User: A tryptophan on one of the target's helices offers a broad aromatic surface. How does this 70-residue minibinder meet it? The target is a Nocardia HTH marR-type domain-containing protein, or possibly one domain of it.

Target: MHVSEPQWLEPDEARTWRAYIDASRLLQGVMERQLSHDSGIGFADFEILVALSEAPDRRLRMADVADRIMTTRGGVSRALARLVRAGWAERVNCEDDGRGVWAVLTDAGWAKLVETAPGHVDTVRRQLFDALSPDEVGQLGDVLSRIVEHLDPAAAQRAAERSRT

Starting binder: MSNLSPKEKKIYYFLEYKLKQEIENFKANGGKGADSVFRFFAMAFKVFGKEPEYRKLIEKKYEEFKKLLQ

Computed backbone of the complex, before any changes:
């Protein structure tokens, strides 16, 4: 039986990988802490509010929410339950096909988003973009977009189509 | 704007952005969906209209929208 040696990361690749993991975890922690402290919500909660606010008629099917924020249906279901308890979203049964539940943004949810988003955007600017030059922002965006397309081409295409409209 | 704290000013500018976006979406939709835009303004007035600076902003955007209907 022939077993090939793993193709180990080159030194530059290993450094980049570690830096990516560290930066990702630090940014996630900062974003979660800011949202929790300032607005009493989690990052998934905020992402769902944003997705619904940008959707036609402020509603999406559960699967479409999961696609938009690139997470599992279970994660969406749990976060949506929190938003419904808070009065920021509703579940509405789809009578047309009987298969799906719509997540619908309420007026209160829209208000919560408008009140929450500025502090969050400020945090993202201070904690990420203030550390980068304009050229580095563009380069980072290009690299990350290629990675997203490699990992999930369908999701990348849907995101590109939303940006064009 | 002198009456708004720094936090309130950031909310004011984000609200301005959202109100402008709603008007632009109405234009892009061929002028359809006026009822949805009216509900949007009603909610903005309900949530933010007690503060004079927010009310002035919402009224300005609402008047701009009404001109598009003429």
């Amino acid at each position: 039986m022939h077993v090939s040696e793993p193709q180990w990361l080159e030194p530059d690749e290993a450094r980049t990988w570690r830096a990516y993991i560290d930066a990702s975890r630090l940014l996630q922690g900062v974003m979660e802490r800011q949202l929790s402290h300032d607005s009493g919500i989690g990052f998934a909660d905020f992402e769902i509010l944003v997705a619904l606010s940008e959707a036609p008629d402020r509603r999406l099917r559960m699967a479409d929410v999961a696609d938009r924020i690139m997470t599992t249906r279970g994660g969406v279901s749990r976060a949506l339950a929190r938003l419904v308890r808070a009065g920021w979203a509703e579940r509405v049964n789809c009578e047309d096909d009987g298969r799906g539940v719509w997540a619908v943004l309420t007026d209160a949810g829209w208000a919560k988003l408008v009140e929450t988003a500025p502090g969050h955007v400020d945090t993202v600017r201070r904690q990420l973009f203030d550390a980068l030059s304009p050229d580095e922002v563009g380069q980072l965006g290009d690299v990350l977009s290629r990675i997203v397309e490699h990992l999930d081409p369908a999701a990348a295409q849907r995101a590109a189509e939303r940006s064009r409209t | 704007m002198s009456n708004l704290s720094p936090k309130e000013k950031k909310i004011y500018y984000f609200l301005e952005y959202k109100l402008k976006q709603e008007i632009e979406n109405f234009k892009a939709n061929g002028g359809k969906g006026a009822d949805s835009v009216f509900r949007f303004f009603a909610m903005a007035f309900k949530v933010f209209g007690k503060e004079p600076e927010y009310r002035k902003l919402i009224e300005k955007k609402y008047e701009e929208f009404k001109k598009l209907l003429q």

Reply: All structures and binding verdicts here come from computation, not experiment. Leu15 on the binder's first helix and Phe40, Met43, Ala44 and Phe48 on its second surround that tryptophan, Trp110. Below, positions under 50 are the binder's and higher ones the target's. Each variant is built on, and compared with, the incumbent, the best design so far.

User: What happens with phenylalanine 14 to tyrosine and phenylalanine 40 to tryptophan?

Reply: The variant underperforms in silico. Phe14 lies against the target's Val114, Ala117 and Pro118, and Phe40 against Trp110. An added hydroxyl or larger ring may fit poorly, but the variant's placement is uncertain.

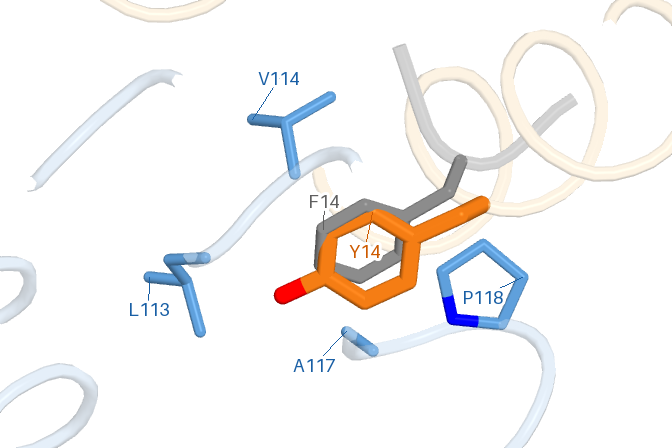
Phenylalanine 14 to tyrosine near Val114, Ala117 and Pro118, with the old side chain gray, the new orange and target residues blue. The close-ups each come from a single predicted structure, whose polar contacts are dashed; a bond that most other predictions lack is treated as absent in the text.

User: And phenylalanine 40 to methionine with alanine 44 to methionine?

Reply: This is expected to be a much weaker binder. Both original residues touch Trp110. Losing a ring and crowding a small position could each hurt, though no reliable arrangement emerges.

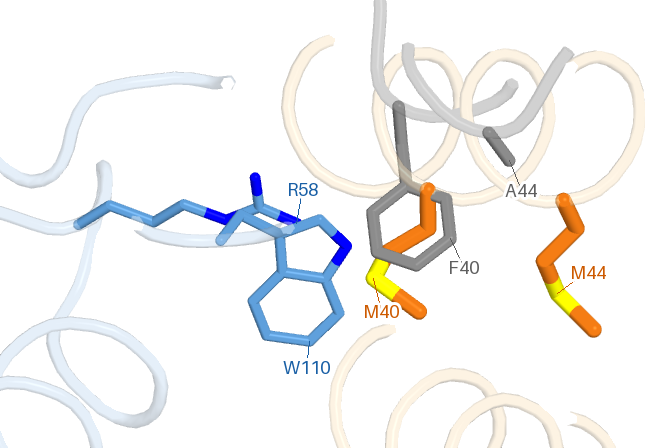
Phenylalanine 40 to methionine and alanine 44 to methionine, with Arg58 and Trp110.

User: Leucine 15 to alanine, lysine 18 to arginine and valine 47 to glutamate?

Reply: It is inferior by the score. Lys18 only grazes the target's Ser53, while Leu15 covers Trp110 and Val114, and Val47 meets Ala111. Shrinking one nonpolar contact and charging another may be costly, but the new contacts are unresolved.

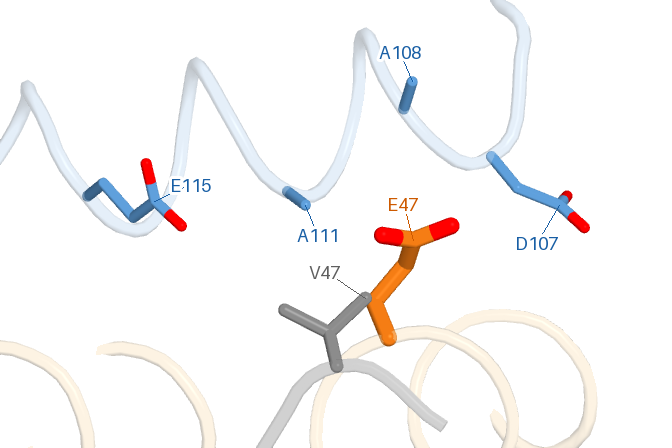
Valine 47 to glutamate near Asp107, Ala111 and Glu115.

User: How about serine 36 to alanine, alanine 44 to lysine and phenylalanine 48 to histidine?

Reply: That underperforms badly in silico. Ser36 has no lasting contact, but Ala44 touches Trp110, and Phe48 spans Trp110, Val114 and Glu115. Polar replacements may suit this largely nonpolar patch poorly; their positions are uncertain.

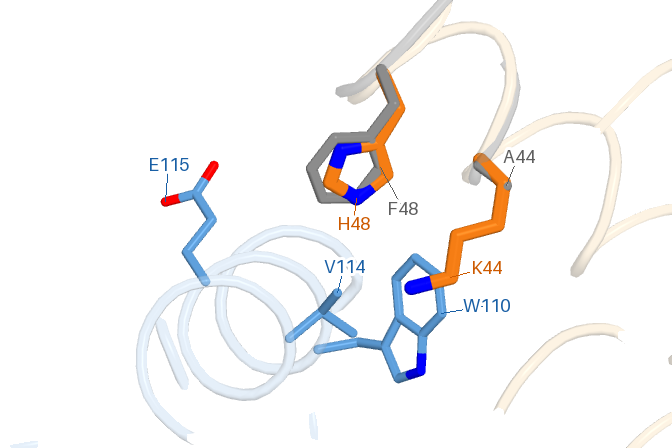
Phenylalanine 48 to histidine and alanine 44 to lysine near Trp110 and Val114, with the variant laid onto the earlier pose.

User: Isoleucine 11 to tyrosine, leucine 15 to phenylalanine and methionine 43 to arginine?

Reply: A far weaker binder is expected. Ile11 rests on the target's Glu115, Leu15 on Trp110 and Val114, and Met43 on Asp107 and Trp110. All three grow, suggesting crowding, although the model cannot settle on a fit.

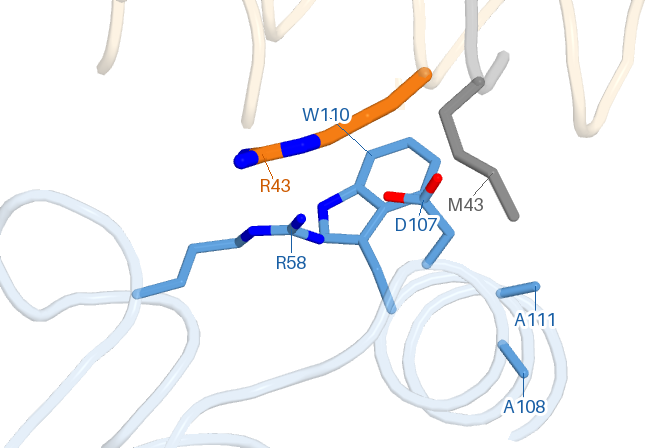
Methionine 43 to arginine near Arg58, Asp107 and Trp110.

User: What of lysine 10 to phenylalanine, phenylalanine 40 to serine and valine 47 to tyrosine?

Reply: By the score, it is inferior. Phenylalanine cannot keep Lys10's salt bridge to the target's Asp122, serine offers Trp110 little surface, and tyrosine adds bulk by Ala111. With the docking unclear, any could be responsible.

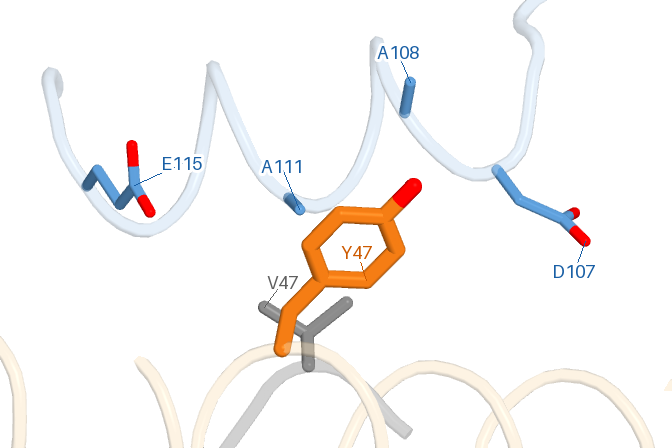
Valine 47 to tyrosine near Asp107, Ala111 and Glu115.

User: Leucine 15 to lysine, phenylalanine 40 to valine and methionine 43 to asparagine?

Reply: The variant underperforms heavily in silico. Three hydrophobic neighbors of Trp110 become charged, smaller or polar, plausibly leaving its ring poorly covered. Where the binder then sits is doubtful.

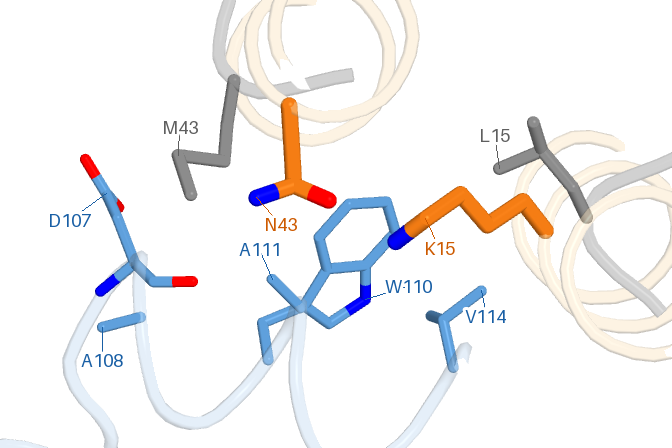
Methionine 43 to asparagine and leucine 15 to lysine near Trp110 and Val114, with the variant laid onto the earlier pose.

User: Leucine 15 to tyrosine, methionine 43 to histidine and alanine 44 to leucine?

Reply: This is far inferior by the score. Two rings and a branched chain may overfill the space around Trp110, though no dependable structure confirms it.

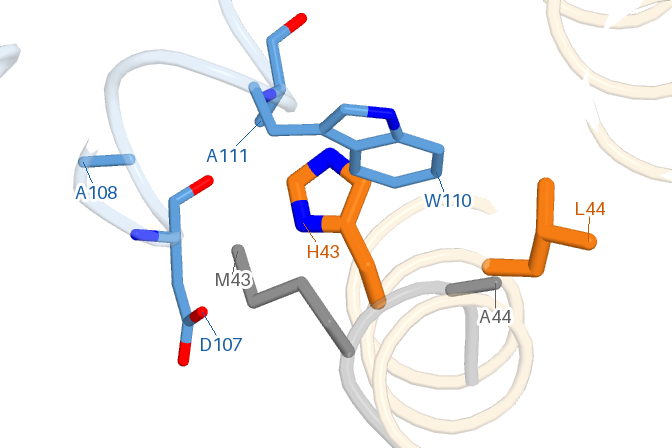
Methionine 43 to histidine and alanine 44 to leucine near Asp107 and Trp110, with the variant laid onto the earlier pose.

User: Lysine 10 to tryptophan, phenylalanine 40 to tyrosine and phenylalanine 48 to leucine?

Reply: It is expected to be a much weaker binder. The charge that pairs with Asp122 goes, and both phenylalanines on Trp110 change. The complex is too uncertain to apportion blame.

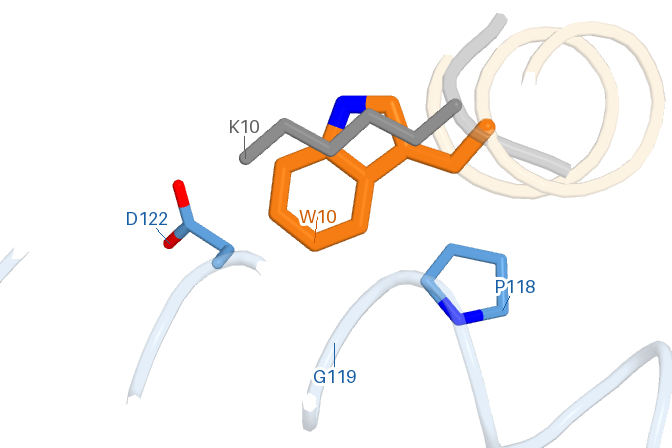
Lysine 10 to tryptophan near Pro118 and Asp122.

User: Leucine 15 to methionine, lysine 18 to arginine and methionine 43 to glycine?

Reply: This variant outperforms by a wide margin in silico and becomes the incumbent. Arg18 hydrogen-bonds to the backbone of the target's Ser53, which lysine only grazed. Met15 just brushes Val114, and Gly43 lightly touches Arg58 and Trp110. Meanwhile Val47 gains contact with Asp107, and Phe48 with Ala111. Removing the side chain at 43 may let the second helix settle closer, but no substitution is tested alone.

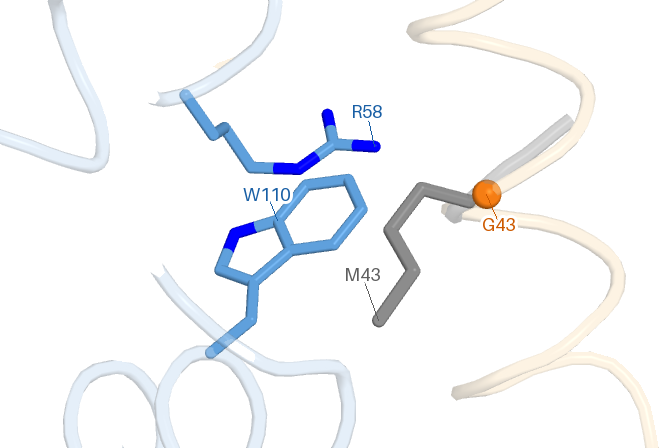
Methionine 43 to glycine near Arg58 and Trp110, with the old binder laid onto the new pose.

User: Methionine 15 to leucine, glutamine 21 to arginine and phenylalanine 48 to glutamine?

Reply: It falls far below the incumbent by the score. Met15 and Gln21 make only glancing contacts, whereas Phe48 covers the target's Trp110, Ala111 and Val114. Losing that ring is the likeliest cause, though the variant cannot be placed reliably.

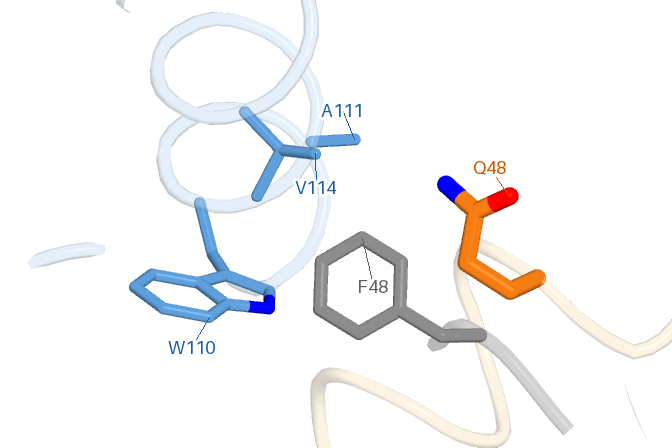
Phenylalanine 48 to glutamine near Trp110, Ala111 and Val114.

User: Glutamine 21 to arginine with glutamate 24 to arginine?

Reply: A weaker binder is expected. Arg21 turns a faint touch on the target's Glu54 into a salt bridge, and Arg18 gains contacts with Ser53 and Trp110. Position 24 engages nothing steadily, before or after. These contacts do not explain the decline.

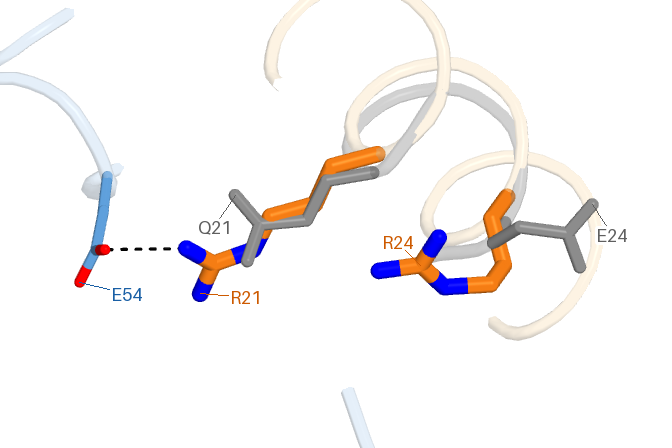
Glutamine 21 to arginine and glutamate 24 to arginine, with Glu54.

User: Methionine 15 to leucine with alanine 44 to threonine?

Reply: It is far superior by the score, and both substitutions carry forward. Leu15 sits against Val114 more fully than methionine does. Thr44 hydrogen-bonds to Trp110, where alanine offers only nonpolar contact; a compact hydroxyl-bearing residue seems suited to the ring's polar edge. Arg18 also adds a hydrogen bond to Ser53 and leans on Ser53 and Trp110, although the preceding variant shows similar gains without benefit. The two substitutions' shares cannot be separated.

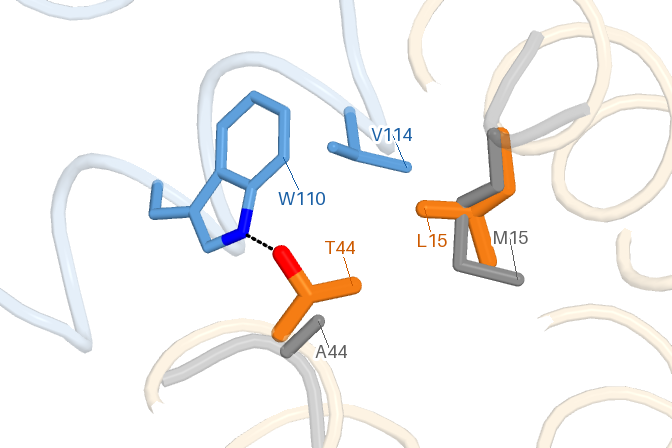
Methionine 15 to leucine and alanine 44 to threonine, with Trp110 and Val114.

User: Isoleucine 11 to valine, phenylalanine 40 to leucine and lysine 46 to arginine?

Reply: The variant underperforms in silico. Ile11 contacts the target's Val114 and Glu115, but the shorter valine scarcely reaches Val114. Leu40 still meets Trp110. Arg46 keeps lysine's salt bridge to Asp107 but approaches the target's positive Arg58. Lost packing and repulsion may both contribute.

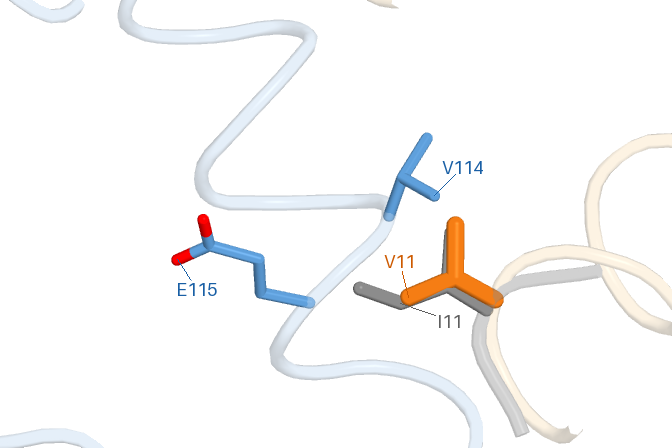
Isoleucine 11 to valine near Val114 and Glu115.

User: Glutamate 22 to threonine, arginine 39 to tyrosine and phenylalanine 48 to leucine?

Reply: This is expected to be a much weaker binder. Thr22 loses a marginal contact with Ser53, and Tyr39 touches the target's Asp57 without arginine's salt bridge. Leu48 retains Val114 but gives up Trp110 and Ala111. Ile11 also loses Glu115, and Leu15 loses Val114, suggesting that the interface loosens broadly.

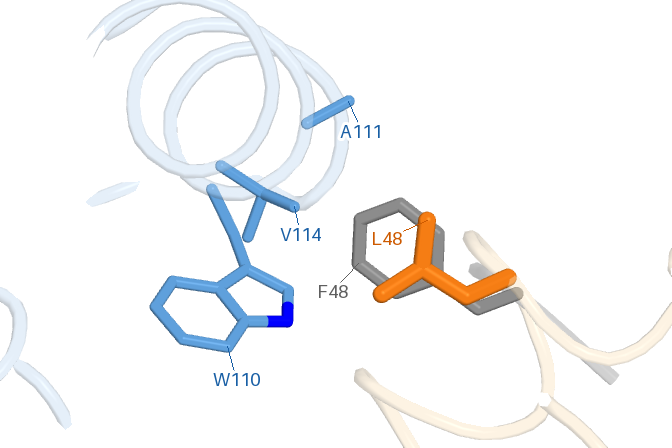
Phenylalanine 48 to leucine near Trp110, Ala111 and Val114.

User: Glutamine 21 to arginine with asparagine 25 to valine?

Reply: It is about level by the score, so the incumbent stays. Arg21 again forms a salt bridge with Glu54, and Val25 skims the target's Thr165, where asparagine has no steady partner. The bridge may be too exposed to water to add much.

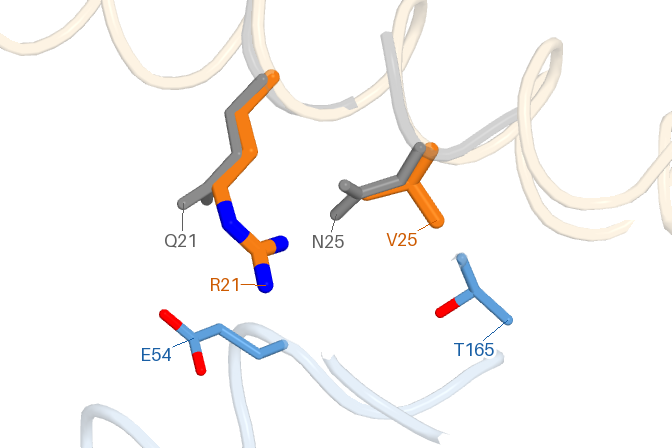
Glutamine 21 to arginine and asparagine 25 to valine, with Glu54 and Thr165.

User: Which design comes out best, and what does this target want?

Reply: The best carries lysine 18 to arginine, methionine 43 to glycine and alanine 44 to threonine, with Leu15 restored. It far outperforms the start in silico, and its interface is confidently modelled.

Final binder: MSNLSPKEKKIYYFLEYRLKQEIENFKANGGKGADSVFRFFAGTFKVFGKEPEYRKLIEKKYEEFKKLLQ

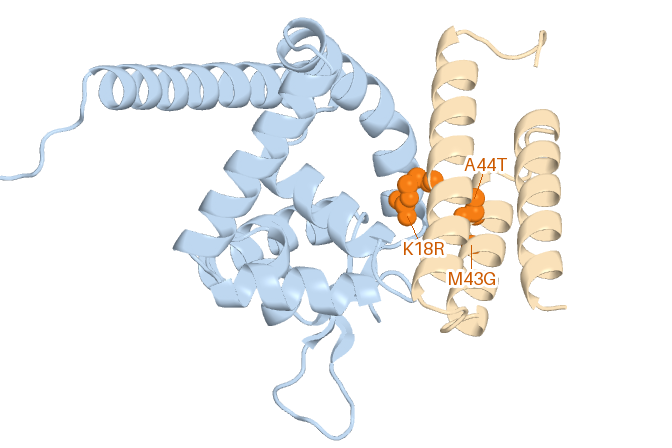
The whole final complex, with the target pale blue, the binder pale orange and side chains that differ from the start as orange spheres.

The predictions favor hydrophobic cover over the target's Trp110, Ala111 and Val114, supplied by the binder's Phe40, Val47 and Phe48 on the second helix and Ile11, Phe14 and Leu15 on the first. Beside Trp110 they favor compact residues: glycine at 43 and hydrogen-bonding threonine at 44.

Around that core, Arg18 hydrogen-bonds to the target's Ser53 and Ser36 to the Asp57 backbone, while Lys10, Arg39 and Lys46 pair with Asp122, Asp57 and Asp107. An extra bridge to Glu54 shows no predicted benefit.

Because substitutions come in groups, the cautions are inferences: avoid bulk at 43 and 44, replacing the rings at 40 and 48, introducing charge into the hydrophobic patch, and bringing positive charge close to the target's Arg58.